Client: The target is NADH dehydrogenase [ubiquinone] 1 alpha subcomplex subunit 2: MAASVVRGIGSNLAKNLREIRLHLCQTSPASQGARDFVEQHYVELKKANPTFPILIRECSGVQPKLWARSDFGKESSVALDNMNADQVAKVLETVVTS

The starting nanobody, numbered sequentially like the target, is: EVQLVESGGGVVQPGGSLRLSCAASGFTVSSNAMYWYRQAAGIERELIASIILDDITAYVDSVKGRFTISRDNSENTMYLQMNSLRAEDTGLYYCAKDKEDTPYGSITNEDDLYWGQGTLVTVSS

Consultant: All structures and binding outcomes here are computed, not measured.

Client: In the binder's CDR3, S106 hydrogen-bonds through its backbone to target K65, and I107 grazes target Q63 and K65. Before I order S106D with I107Y, do they hurt binding?

Consultant: Yes, predicted binding suffers. D106 gains a salt bridge to target K65 and a hydrogen bond to S77, while Y107 lies against target Q63, A79 and D81, hydrogen-bonding to D81. These contacts don't explain the loss.

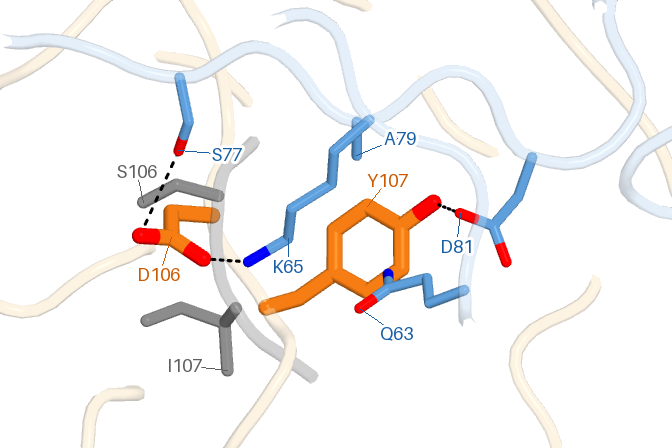
S106D and I107Y, old side chains gray and new orange, with target Q63, K65, S77, A79 and D81 in blue. Each close-up shows one of several predicted models, with close polar atoms joined by dashes; only those that persist from model to model count as bonds in the text.

Client: Also in CDR3, Y104 rests on target strand residues S76 and V78 and pairs backbones with A79; T108 brushes target Q63 and K65. Any penalty from Y104W with T108N?

Consultant: Yes, a predicted penalty. W104 reaches target A68 and V95 too, but loses the A79 bond; N108 hydrogen-bonds to target K65. The larger ring may pull the loop's backbone off the strand.

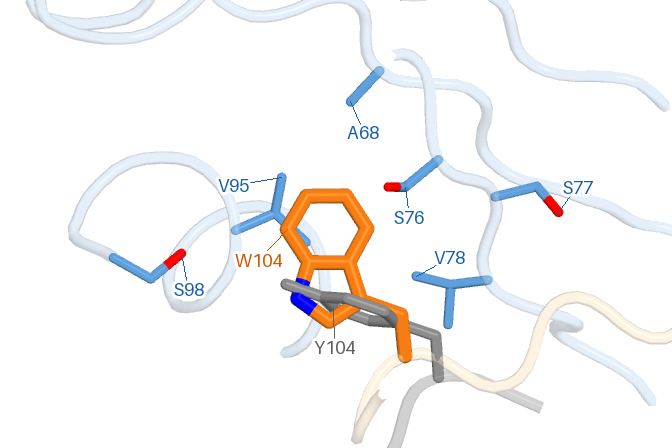
Y104W beside target A68, S76, V78 and V95.

Client: I56, in CDR2, sits against target M83, K90 and V91. If the binder carried I56D and Y104Q, would binding get stronger?

Consultant: No, it is predicted to weaken sharply, with no reliable pose. Burying a charge against methionine and valine is probably costly, though either change could be responsible.

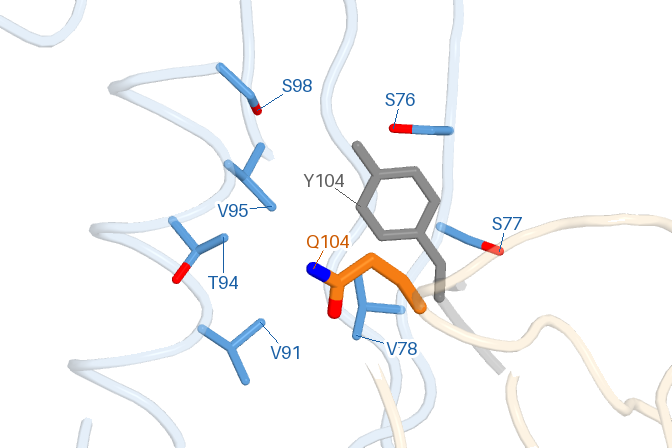
Y104Q overlaid on the earlier pose, near target S76, V78 and V95.

Client: In CDR2, I52 contacts target M83 and Y59 skims target N82. Would ordering I52K with Y59H cost me binding?

Consultant: Yes, heavily in the prediction, and no convincing complex emerges. Lysine likely suits the nonpolar M83 poorly, but its effect isn't isolated.

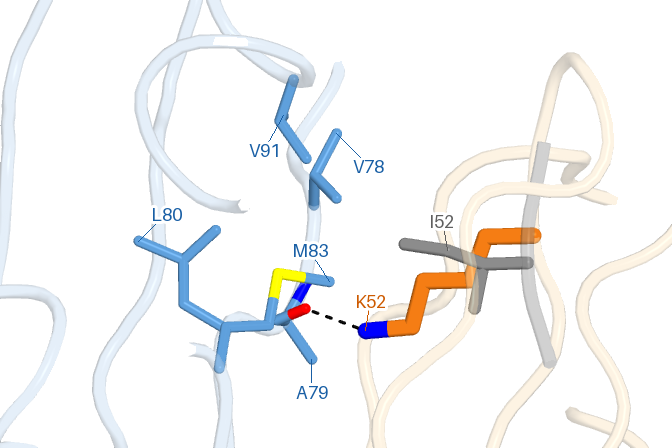
I52K near target V78, L80, M83 and V91.

Client: Any penalty from T108N alone, at that light contact with target Q63 and K65?

Consultant: None predicted, and no bonus either. N108 hydrogen-bonds to target K65, and binder I107 settles against target A79. This points to tryptophan as the problem in the earlier pair. The starting sequence remains the working design.

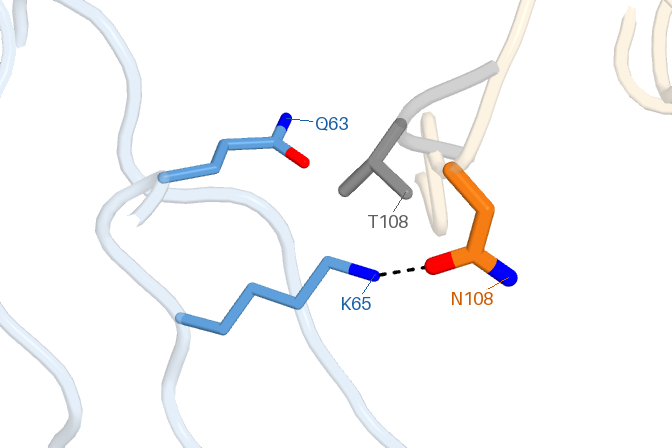
T108N beside target Q63 and K65.

Client: Binder G105 pairs backbones with target A79. Would G105Y strengthen binding?

Consultant: No, modelled binding weakens greatly, leaving no trustworthy pose. A bulky ring may not fit where this loop meets the strand.

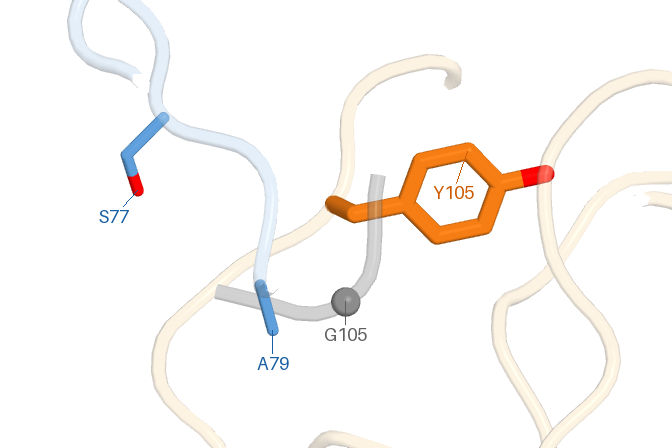
G105Y overlaid on the earlier pose, with target S77 and A79.

Client: Y104G removes the ring lying on target S76 and V78. Before it goes on the order sheet, does it hurt?

Consultant: No, it actually helps predicted binding. G104 keeps the A79 bond, binder G105 adds a backbone bond to target S77, and binder L53 reaches target V78. Losing the ring probably lets both loops settle closer. This becomes the working design.

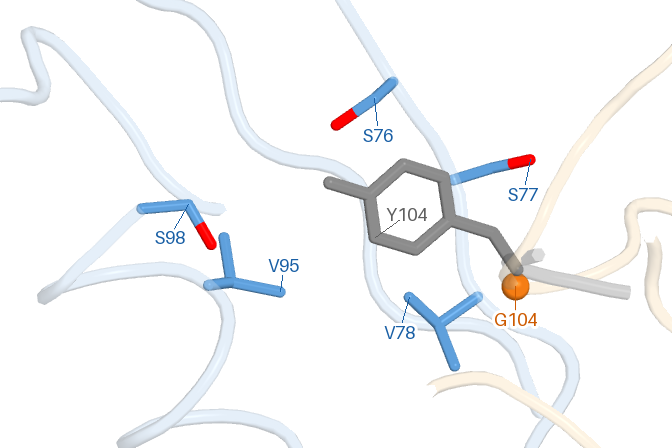
Y104G beside target S76, S77 and V78.

Client: Any penalty from G104L with S106W, where the binder's backbone bonds to target A79 and K65?

Consultant: Yes, a large predicted one. L104 contacts target V78 and V95, and W106 covers target E75 through S77. Both bonds disappear, along with the contacts just gained, suggesting that added bulk can't replace a close backbone fit.

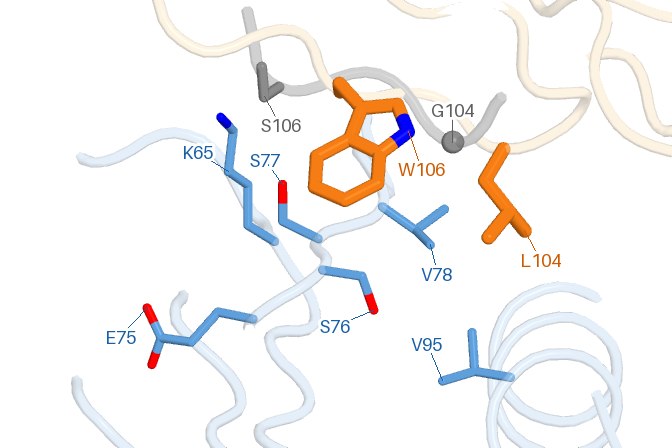
G104L and S106W with target K65, E75, S76, S77, V78 and V95.

Client: Binder G105 now bonds to target S77 and A79. If it became G105L, would binding get stronger?

Consultant: No, it is expected to weaken instead. L105 meets target H23, and binder positions 104 and 105 lose their strand bonds, so the loop appears displaced.

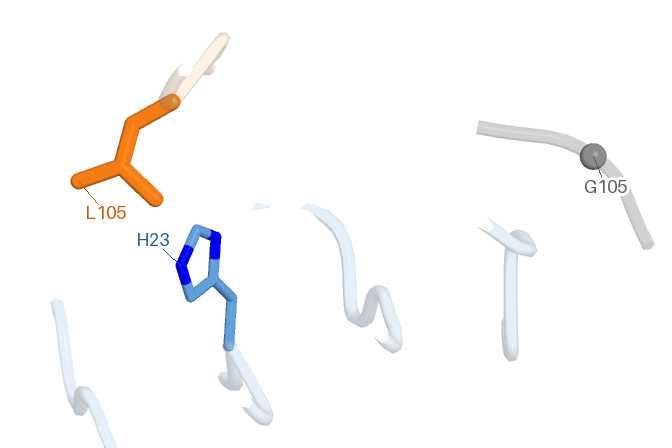
G105L near target H23, with the old binder overlaid on the new pose.

Client: CDR2's L53 touches target V78, V91 and T94, while G104 holds target A79. Before I order L53I with G104Y, do they hurt?

Consultant: Yes, computed binding suffers badly. I53 keeps only T94. Y104 contacts target V78, T94 and V95 and hydrogen-bonds to S98, but loses A79. The ring may occupy space that leucine otherwise uses, and isoleucine's different branching could add to the cost.

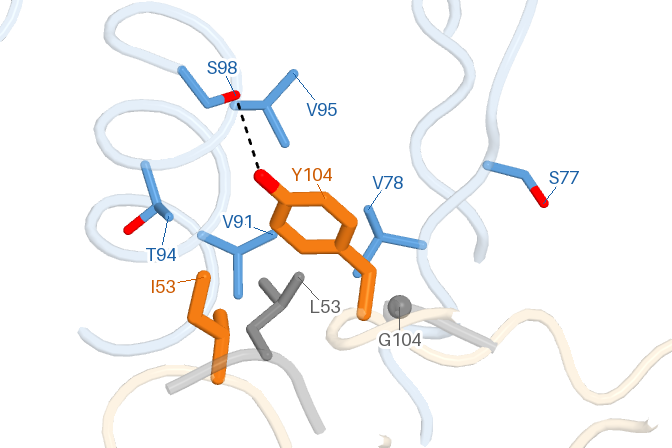
L53I and G104Y with target V78, V91, T94, V95 and S98.

Client: Any penalty from G104N with I107T? Currently G104 bonds to target A79, and I107's backbone to target Q63 and K65.

Consultant: None; it's a predicted bonus. N104 keeps the A79 bond, lies against target S77 and V78, and hydrogen-bonds to S77's backbone. T107 only grazes Q63. A short amide seems well suited to the strand's exposed polar groups, though the changes come together. Both enter the working design.

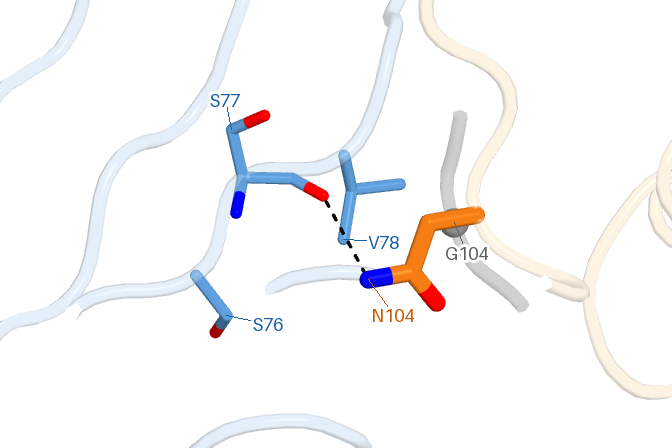
G104N beside target S76, S77 and V78.

Client: Would G105I, replacing the glycine paired with target A79, strengthen this design's binding?

Consultant: No, predicted binding stays about the same, so glycine stays. I105 brushes target E75 and S77 and loses its A79 bond, but binder N104 and S106 pair backbones with S77. That rearrangement may compensate, letting this version of the loop tolerate a side chain.

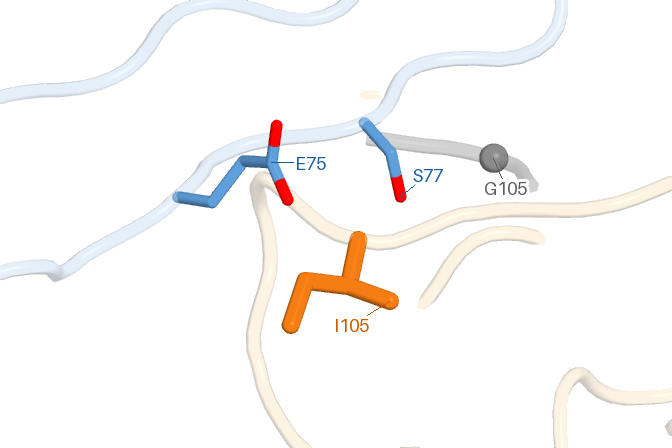
G105I near target E75 and S77, with the old binder overlaid on the new pose.

Client: Binder I56 nestles among target M83, Q87, K90 and V91. Before I order I56H, does it hurt binding?

Consultant: Yes, severely, by prediction; no dependable pose remains. This lone change shows the position matters, probably because a flat, polar ring fits poorly in a largely nonpolar niche against the helix.

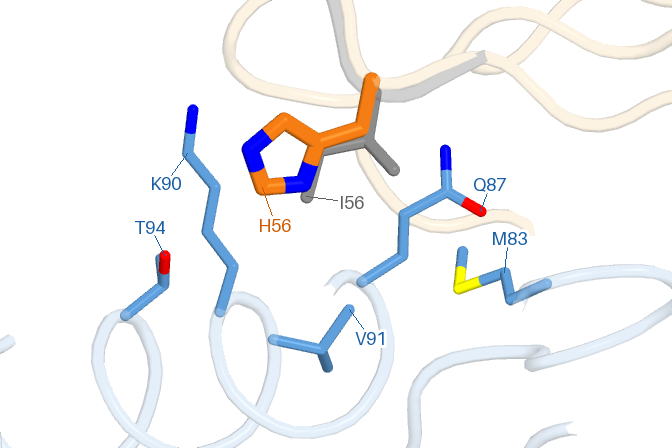
I56H overlaid on the earlier pose, among target M83, Q87, K90 and V91.

Client: Any penalty from I56L in that niche, together with A58V? Binder A58 touches target N82 and M83.

Consultant: Yes, a steep predicted penalty, again without a credible pose. Both remain hydrophobic, so shape or size likely matters at one position or both.

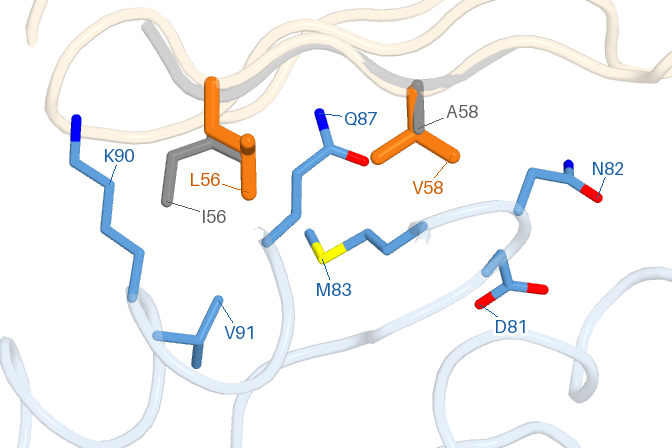
I56L and A58V overlaid on the earlier pose, near target N82, M83, K90 and V91.

Client: What about A58S at that same contact, with N104Y replacing the amide bonded to target S77? Stronger binding?

Consultant: No, far weaker in the model. S58 keeps target M83 and hydrogen-bonds to D81's backbone. Y104 retains only target V78, which binder L53 loses. Tyrosine again seems to disrupt strand pairing, although serine may contribute.

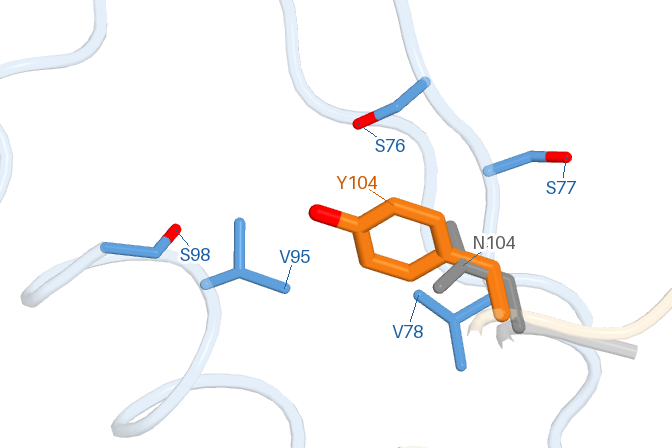
N104Y beside target S76, S77, V78 and V95.

Client: CDR2's T57 bonds through its backbone to target Q87, and T108 rests on target Q63. Before I order T57F with T108N, do they hurt?

Consultant: No, they are predicted to help, and both join the working design. F57 keeps the Q87 bond, N108 adds a backbone bond to Q63, and binder D55 forms a salt bridge with target K90. Binder L47 also regains its contact with target D81. The benefit may come from how the loops sit, and neither change can take sole credit.

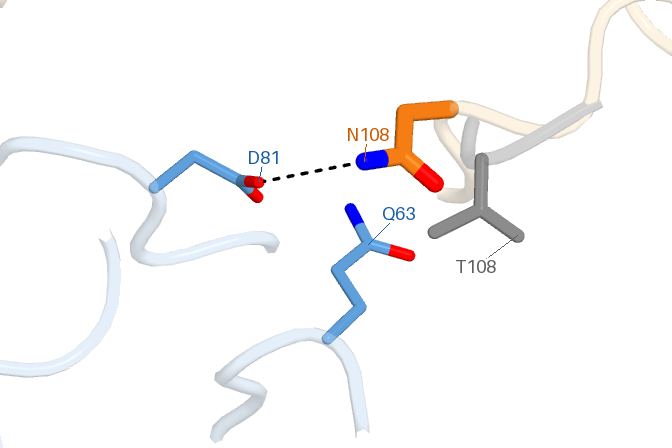
T108N with target Q63 and D81.

Client: Any penalty from D55E, at that salt bridge, with N104R, at the contact with target S77 through A79?

Consultant: Yes, a computed penalty. E55 keeps the bridge, but the pose shifts, and R104 lies against target E75 and the similarly charged R69. Binder I52 and L53 lose hydrophobic contacts. Those losses and the repulsion probably outweigh new bonds from binder Y35 and Y37.

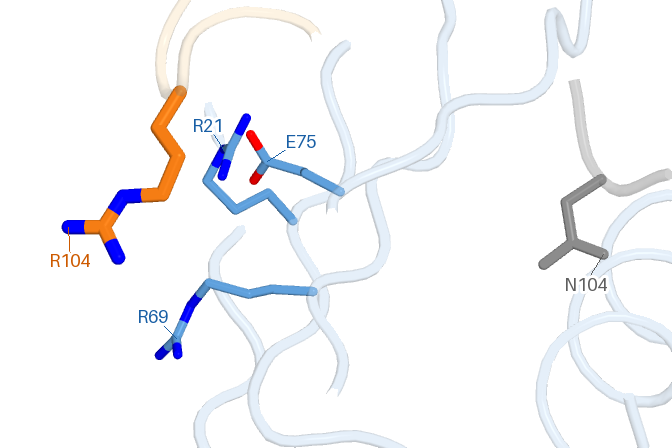
N104R near target R21, R69 and E75, with the old binder overlaid on the new pose.

Client: Binder T107 only skims target Q63 and K65. Would T107I make binding stronger?

Consultant: No, it is expected to stay about the same, so threonine remains. I107 grazes target Q63 and D81, and binder N108 loses its Q63 bond. This suggests asparagine drove the earlier gain from G104N with I107T.

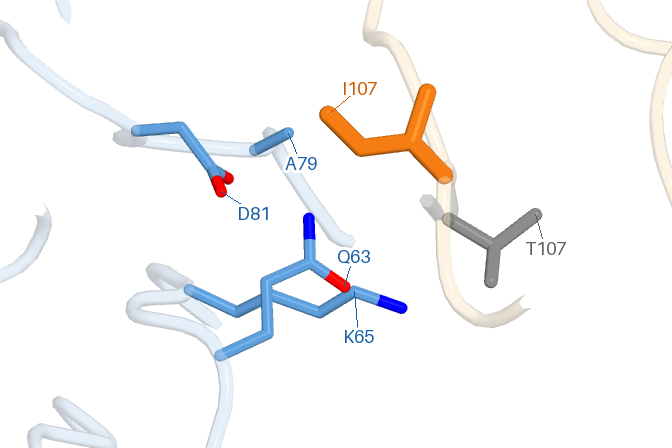
T107I near target Q63, K65, A79 and D81.

Client: Which design comes out best overall?

Consultant: The one carrying T57F, Y104N, I107T and T108N, with a confidently modelled interface and far better predicted binding than the start: EVQLVESGGGVVQPGGSLRLSCAASGFTVSSNAMYWYRQAAGIERELIASIILDDIFAYVDSVKGRFTISRDNSENTMYLQMNSLRAEDTGLYYCAKDKEDTPNGSTNNEDDLYWGQGTLVTVSS

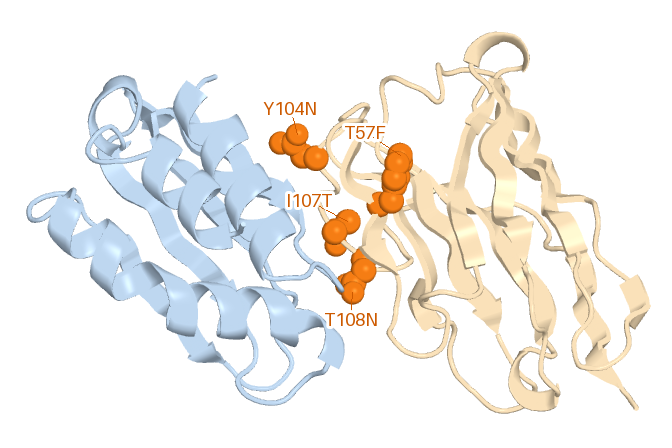
The final complex, target pale blue and binder pale orange, with side chains that differ from the start as orange spheres.

Client: So what does this target want from a binder?

Consultant: The predictions favor a closely fitted hydrophobic CDR2: I52, L53, I56 and a small A58 against target V78, M83 and the helix from Q87 to T94. An acidic binder residue at 55 complements target K90, and the favored F57 and N108 pair bonds through its backbones to target Q87 and Q63.

In CDR3, they favor backbone pairing with the target strand at S77 through A79, with asparagine, or failing that glycine, at binder position 104. Glycine is the safest choice at 105, while 107 accepts threonine or isoleucine. They argue against bulky residues at 104, charged or reshaped side chains in the hydrophobic patch, and extra contacts bought at the expense of the strand's hydrogen bonds.